# Fitting a minibinder to a DUF6285 protein

A surface that mixes greasy and charged side chains poses an awkward problem: a binder must cover the hydrocarbon without stranding polar groups away from water. The DUF6285 domain-containing protein from an Acidimicrobiaceae bacterium offers such a site, built mostly from helices.

Target sequence: MSLHEKMDMALPPRGNSPYDAPSAHQLIEAVNLLISEELGGEISPTQKWKLRIASNALGIASREIQNIREDREALRRVLDSLQMETEKDLSEAIRNGAFDDSLEDIHARLVPLVDKKLIVANPSYLIDRNDP

Starting design, a 93-residue helical minibinder: MLKELLKELLEMEKEAYEILKNIEDFDELLVNIAYINVIVALEGLIREPTPKNIKNFKNAIGLLLDAPEEYREDAKEFEEIYEKVKKDFEENS

Folding the sequences together gives this model.
């Protein structure tokens, strides 16, 4: 068996066109699985802390790649409803007190965006769904 | 409380961005990522102040404080925010 045959992989579905499989999401998850396996081994407390943060970062990157298109569309819709051009504009308006008399309304409008952000940034923070 | 937490969140986000712009080594990046995780936990808490989200915020602060000593951040400000939120939840539950 040749070396390239040992490394031969089935052609993926066209979900990763124009690139080959594994996709960026799949590559990130593969590396994250390796990091998680190493965390179960004998490593120093400092190395364990660093690997945990790195694994978190890979998870964030992987979920961002899968969700960014939908999440950008959702953000655009909320910004349009508030007559804001950019998220930076919205943040500055909040900081400058433009919504001080309507903070509960702003909170309600932002909840769906926070939900989408939590799915990407740390899904364990979104509702108590898992009690290991 | 909402106004105060939103303003604190926005200041933390601004600070995290300024730190990111000046990061020169990988360990500093890891610390900044842990700091951003605290920001994310605070966002979850602002979205819905539940016992789980209060615990998530405390745990995020603990993870940041577990950084190696040469990178460990002063957590006093975060601890003050945590105590205010915990007290507010206990008084309204």
């Amino acid at each position: 068996m040749s070396l390239h045959e040992k490394m031969d992989m089935a052609l993926p579905p066209r979900g990763n066109s124009p690139y080959d499989a594994p996709s960026a999401h799949q590559l990130i998850e593969a590396v994250n699985l390796l990091i998680s396996e190493e965390l179960g081994g004998e490593i120093s407390p400092t190395q364990k802390w660093k690997l945990r943060i790195a694994s978190n970062a890979l998870g964030i990157a992987s979920r961002e790649i899968q969700n960014i298109r939908e999440d950008r569309e959702a953000l655009r819709r909320v910004l349009d409803s508030l007559q804001m051009e950019t998220e930076k504009d919205l943040s500055e308006a909040i900081r400058n007190g433009a919504f001080d008399d309507s903070l509960e309304d702003i909170h309600a409008r932002l909840v769906p965006l926070v939900d989408k952000k939590l799915i990407v940034a740390n899904p364990s923070y979104l509702i108590d769904r898992n009690d290991p | 409380m909402l106004k105060e937490l939103l303003k604190e969140l926005l200041e933390m986000e601004k600070e995290a961005y300024e730190i990111l712009k000046n990061i020169e080594d990988f360990d500093e990046l890891l610390v900044n990522i842990a700091y951003i995780n605290v920001i994310v936990a605070l966002e979850g808490l602002i979205r819905e102040p539940t016992p789980k989200n209060i615990k998530n915020f405390k745990n995020a602060i603990g993870l940041l404080l577990d950084a190696p000593e040469e990178y460990r951040e002063d957590a006093k400000e975060f601890e003050e925010i945590y105590e205010k939120v915990k007290k507010d939840f206990e008084e309204n539950s």

Every structure and binding outcome here comes from computation, not experiment. Each design adds several binder substitutions to the incumbent, the best design so far, so individual effects are usually uncertain.

## K3E, L6I, V31I and N56K

What happens when two charge changes accompany two conservative swaps? The design ranks far lower than the start and has no reliable pose. Binder K3 originally forms a salt bridge with target D100, so glutamate plausibly turns attraction into repulsion. N56K also alters a residue resting against target Y125.

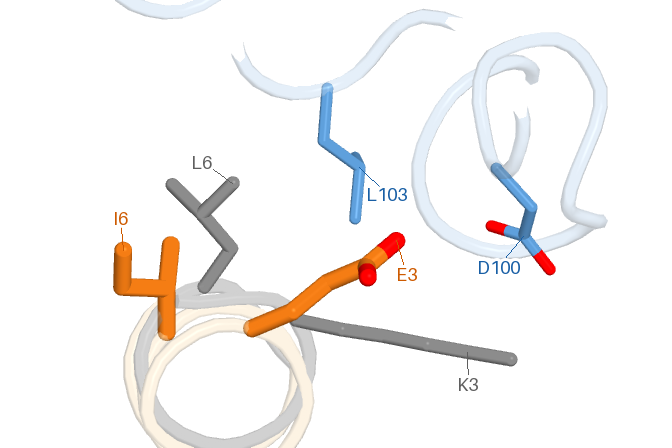
K3E and L6I laid onto the earlier pose near target D100 and L103, with old side chains gray, new ones orange and target residues blue. Each close-up shows one of several predicted models, with close polar atoms joined by dashes; the text counts only contacts that most of the models share.

## K7E, N37D and G44A

How do two new acids and an extra methyl group fare? This design is predicted to bind more tightly and becomes the incumbent. Binder A44 packs against target L118, which glycine only grazed, and alanine also suits a helix better. D37 keeps the asparagine's hydrogen bonds to target N122 and Y125, while position 7 stays off the interface. Added packing is a plausible explanation.

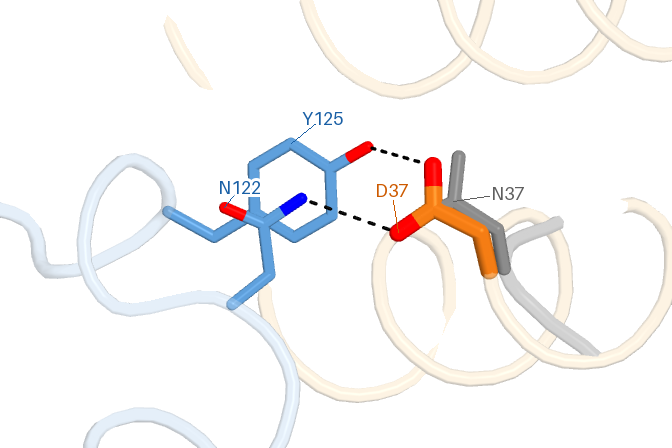
N37D with target N122 and Y125, the old binder laid onto the new pose.

## F26E, L29M and A44Y

What does reworking helix 2 with glutamate, methionine and tyrosine do? It is predicted to be strongly deleterious, leaving no dependable pose. Tyrosine may be too large for the space alanine fills beside target L118. Binder F26 and L29 make no steady target contact, so any effect there is probably indirect.

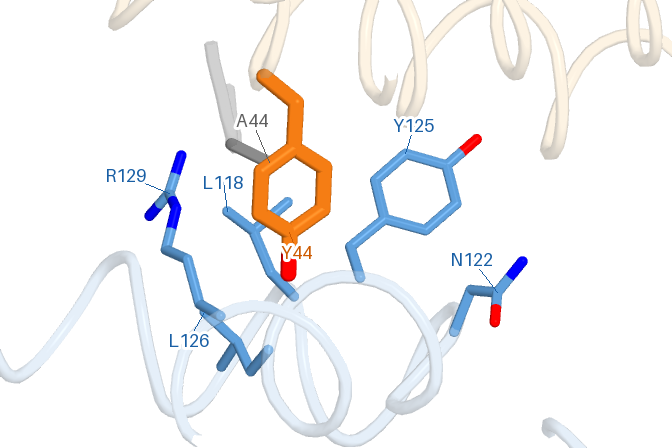
A44Y amid target L118, N122, Y125, L126 and R129.

## Y17I, L30E, A34L and E43L

What comes of redistributing hydrophobic side chains across the first two helices? The design ranks far worse, with an uncertain binding mode. Binder L30 normally lies against target W49, K50 and I53, a largely greasy patch where a carboxylate would be costly to bury. E43L also removes a salt bridge to target K117.

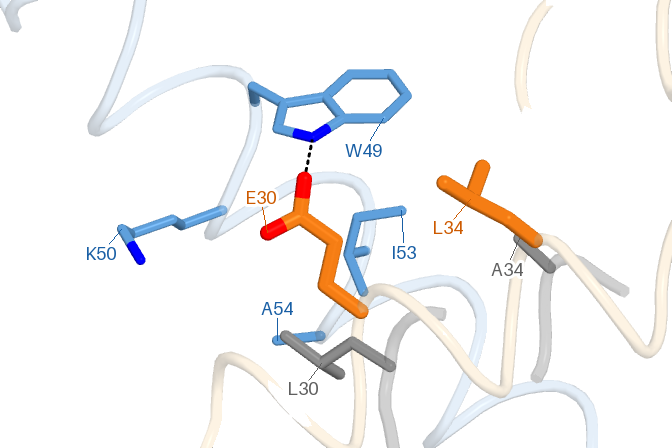
L30E and A34L near target W49, K50, I53 and A54.

## D25Y, E48R and D66N

How does the binder respond to replacing three acids? It is predicted to bind more weakly. Binder R48 gains a salt bridge to target D128, Y25 brushes target L3, and position 66 still only skims target W49. These contacts do not explain the decline.

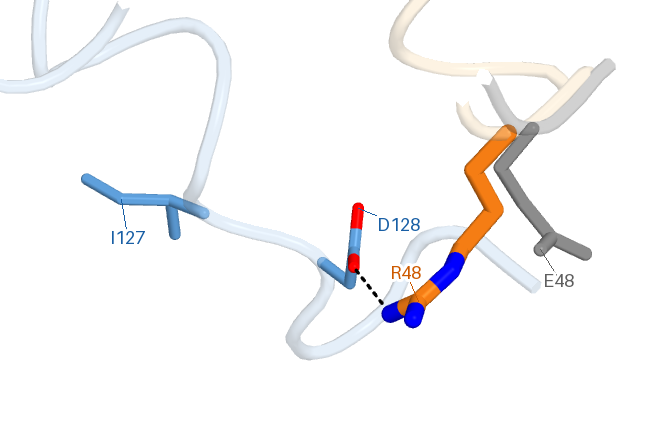
E48R beside target I127 and D128.

## L2K, K21T and F26W

What follows when lysine enters near the N-terminus, with threonine and tryptophan further along? The combination is expected to reduce affinity sharply. Binder L2 packs against target L103 and H107, whereas lysine retains only a glancing contact with H107. The backbone hydrogen bonds from binder I46 and R47 to that histidine also vanish, suggesting that leucine helps seat this region. Positions 21 and 26 stay off the interface.

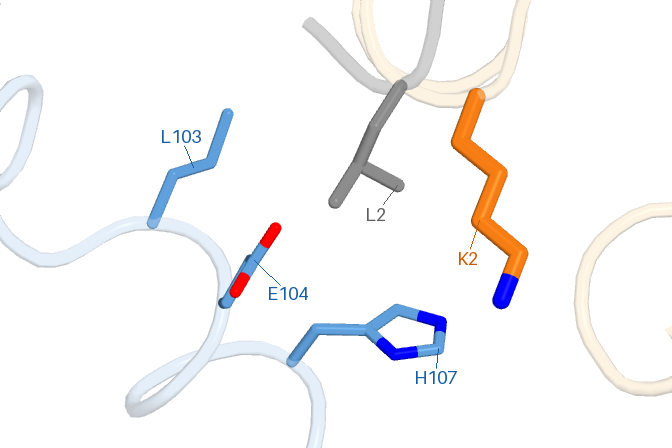
L2K near target L103, E104 and H107.

## D37N, K52Y and D66S

What if asparagine returns to position 37 while helix 3 changes twice? The design ranks lower. Binder N37 now hydrogen-bonds to target N56 instead of N122 and Y125, and binder A41 loses its packing against Y125. Y52 and S66 make only marginal contacts. Asparagine reached N122 and Y125 in the starting design, so the shift may depend on the accompanying substitutions.

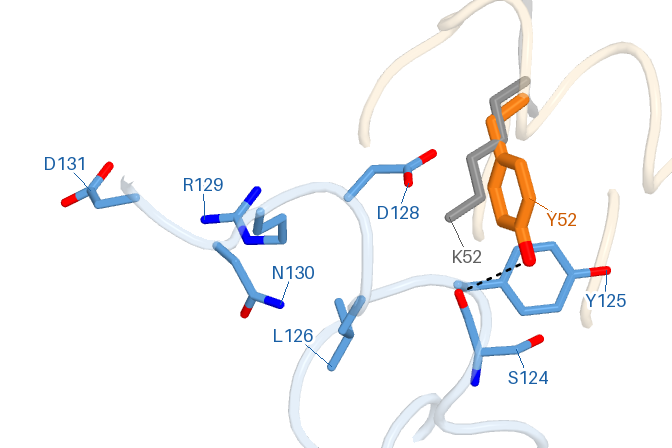
K52Y alongside target S124, Y125, L126 and D128.

## L6R, Y17E, R47N and L63R

What is the effect of three new charges and an arginine-to-asparagine swap? The result ranks far worse and cannot be placed with confidence. Binder R47 normally lays its long chain over target V111 and V114 and pairs with D115; asparagine is too short and neutral to copy that. L63R also introduces charge where leucine meets target I53.

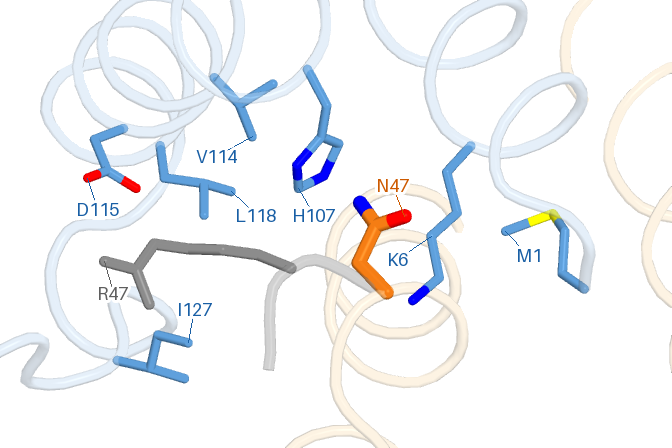
R47N with target H107, V114, D115 and L118.

## E24D, D37L, E43D and P68D

What does moving and shortening the acids achieve? The design is predicted to bind much more weakly, with no trustworthy pose. Leucine cannot reproduce the side-chain hydrogen bonds of binder D37. A shorter acid at 43 may struggle to reach target K117, and P68D replaces a ring that rests on target T46 and W49.

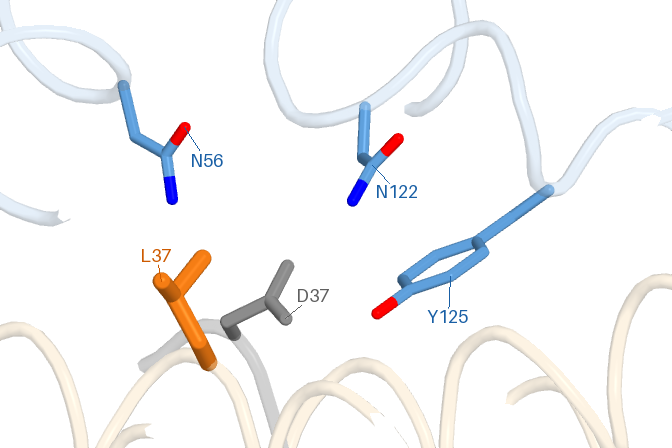
D37L laid onto the earlier pose near target N56, N122 and Y125.

## L6F, L10F and F78Y

How do three larger aromatic side chains perform? They are expected to enhance affinity, and all three carry forward. Where L6 scarcely reached target L103, binder F6 packs against I94, L103, H107 and L110. F10 keeps the leucine's partners, target S91, I94 and R95, while Y78 makes no steady contact. Better filling of this hydrophobic patch is the likeliest reason.

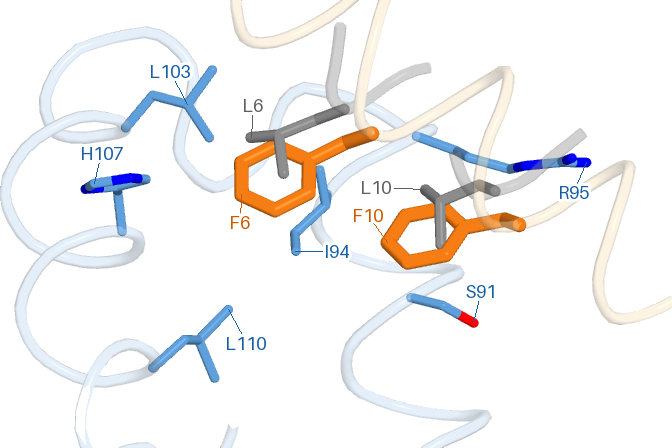
L6F and L10F with target S91, I94, R95, L103, H107 and L110.

## D37M, N56Y, D66Y and A67Q

What about bulkier residues in helices 2 and 3 and the following loop? The design ranks far below the incumbent, and its pose is unresolved. Methionine is a poor substitute for the hydrogen-bonding D37. Larger residues might also crowd the places where binder N56 meets target Y125 and binder A67 meets target W49.

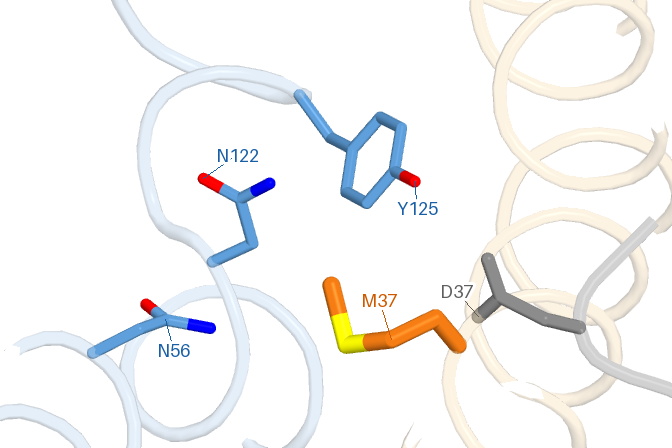
D37M near target N56, N122 and Y125.

## L2N, D37A and K52E

What results from two smaller side chains and a charge reversal? The set is predicted to be highly deleterious, and no convincing pose emerges. Asparagine makes the greasy contact with target L103 polar, while alanine removes the group bonding to target N122 and Y125. Binder E52 might also repel nearby target D128.

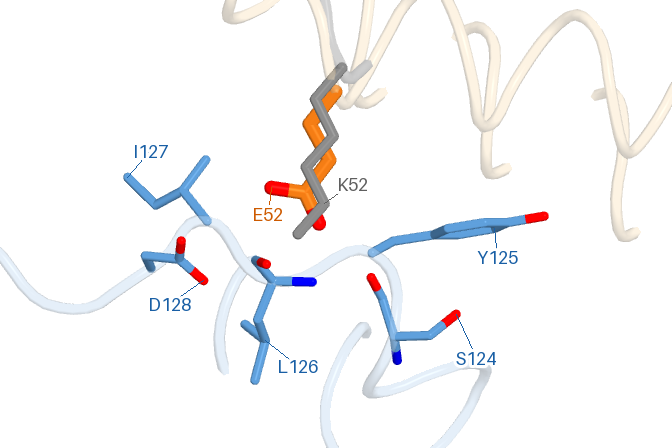
K52E laid onto the earlier pose beside target S124, L126 and D128.

## L2N, F10L and D37S

What if L2N instead comes with serine at 37 and the original leucine at 10? This design ranks much worse, without a credible pose. Leucine already served at 10 in earlier incumbents, so suspicion falls more on the other two substitutions. Serine can hydrogen-bond but may be too short to bridge target N122 and Y125.

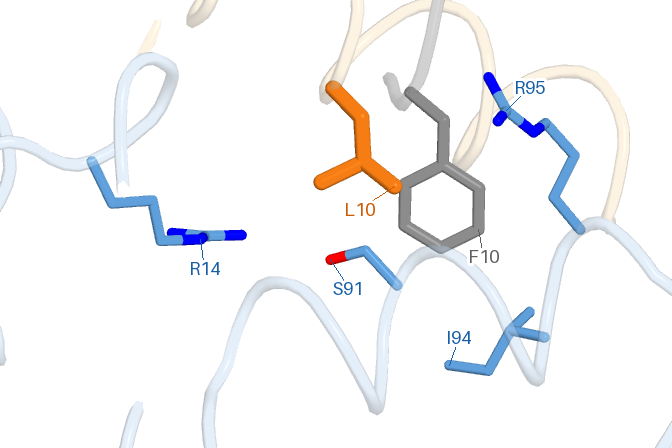
F10L near target S91, I94 and R95.

## I33Y, A34V, V40W and A67L

How does the interface take four larger side chains? They are expected to reduce affinity substantially. Binder W40 keeps valine's contacts with target A121 and Y125, adds I60 and L118, and hydrogen-bonds to D20; Y33 also reaches I60. However, binder A44 loses target L118, L63 loses W49 and I53, and position 67 leaves W49. The bulk seems to displace existing packing.

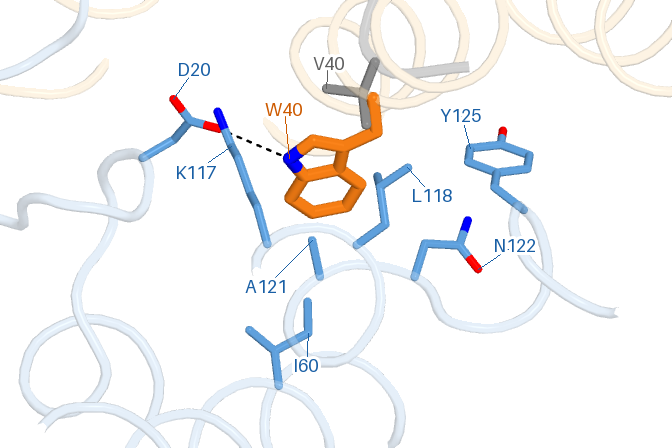
V40W among target D20, I60, L118, A121 and Y125.

## E11D, K14E, E43L and N53S

What does a more acidic helix 1 do alongside a new leucine and serine? The design ranks higher and becomes the incumbent. Binder D11 preserves the salt bridge to target R95, and E14 adds another despite sitting near target E92. L43 gives up its salt bridge to target K117 but packs against K117 and V114, while binder E13 takes over the charge pairing. S53 makes no steady contact. E43L's earlier poor showing may therefore reflect its companions.

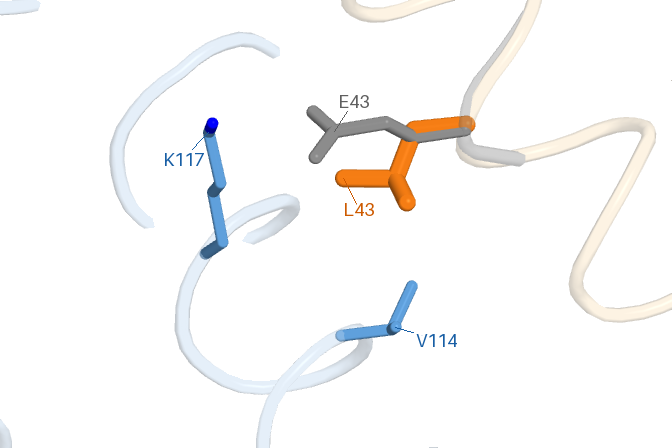
E43L with target V114 and K117.

## D27E, L30E, D37I and K52W

What happens when helix 2 trades polar and greasy positions and helix 3 gains tryptophan? The design is predicted to bind far more weakly. Binder E27 loses the salt bridge to target K50, and E30 retains only target W49 from leucine's patch. I37 forfeits the hydrogen bonds to target N122 and Y125. New packing between binder W52 and Y125 apparently cannot compensate.

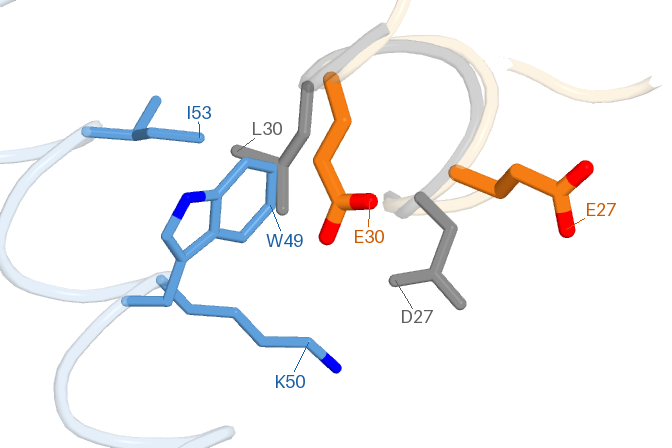
L30E and D27E near target W49, K50 and I53, the old binder laid onto the new pose.

## D37P, R47E and A60V

How do a proline, a charge reversal and a valine play out? The design ranks far lower, with no well-defined pose. Proline removes the hydrogen-bonding side chain at 37 and probably distorts helix 2. Glutamate at 47 would face target D115 with a like charge.

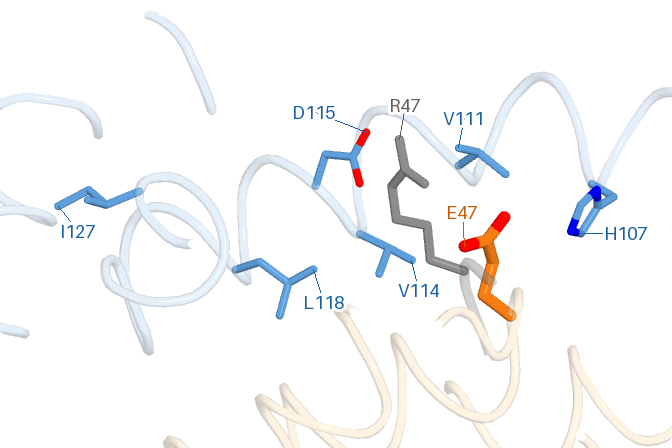
R47E near target H107, V111, V114 and D115.

## L43V, E48L and L63R

What comes of shrinking one leucine, adding another and turning a third into arginine? The combination is predicted to be strongly deleterious. Binder V43 keeps target V114 but loses K117. R63 hydrogen-bonds to target Y125 but abandons I53, and binder R47 slips off target V111. L48 adds packing against target R129, yet the lost hydrophobic contacts seem to matter more.

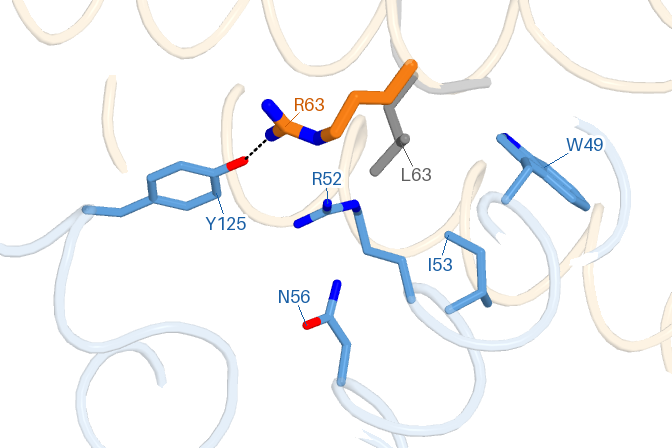
L63R with target W49, R52, I53, N56 and Y125.

## The final design

The best design carries L6F, K7E, L10F, E11D, K14E, N37D, E43L, G44A, N53S and F78Y. It ranks far higher than the start, and its predicted interface is confident.

Final sequence: MLKELFEELFDMEEEAYEILKNIEDFDELLVNIAYIDVIVALLALIREPTPKSIKNFKNAIGLLLDAPEEYREDAKEYEEIYEKVKKDFEENS

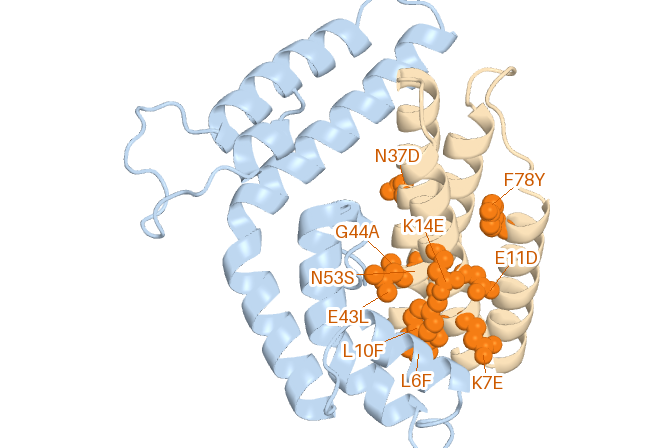
The final complex, with the target pale blue, the binder pale orange and side chains that differ from the start as orange spheres.

## What this target wants

On binder helix 1, the predictions favor leucine at 2 and phenylalanines at 6 and 10, covering the patch around target I94, L103 and H107. Complementary charges surround them: binder K3 for target D100, acids at 11 and 14 for R95, and E13 for K117.

On helix 2, they favor aspartate at 37, hydrogen-bonded to target N122 and Y125. Every design replacing it ranks lower, although none changes it alone. Compact V40 and A44 suit target A121 and L118, L43 covers V114 and K117, and R47 combines packing with a salt bridge to D115. Binder L30, I33 and L63 supply hydrophobic cover for target I53, with D27 pairing with target K50 and A67 and P68 resting on W49.

The predictions argue against polar or charged replacements for binder leucines 2, 30 and 63, charge reversals at 3 and 47, and large aromatics at 40 or 44. They favor new contacts that leave the existing packing in place.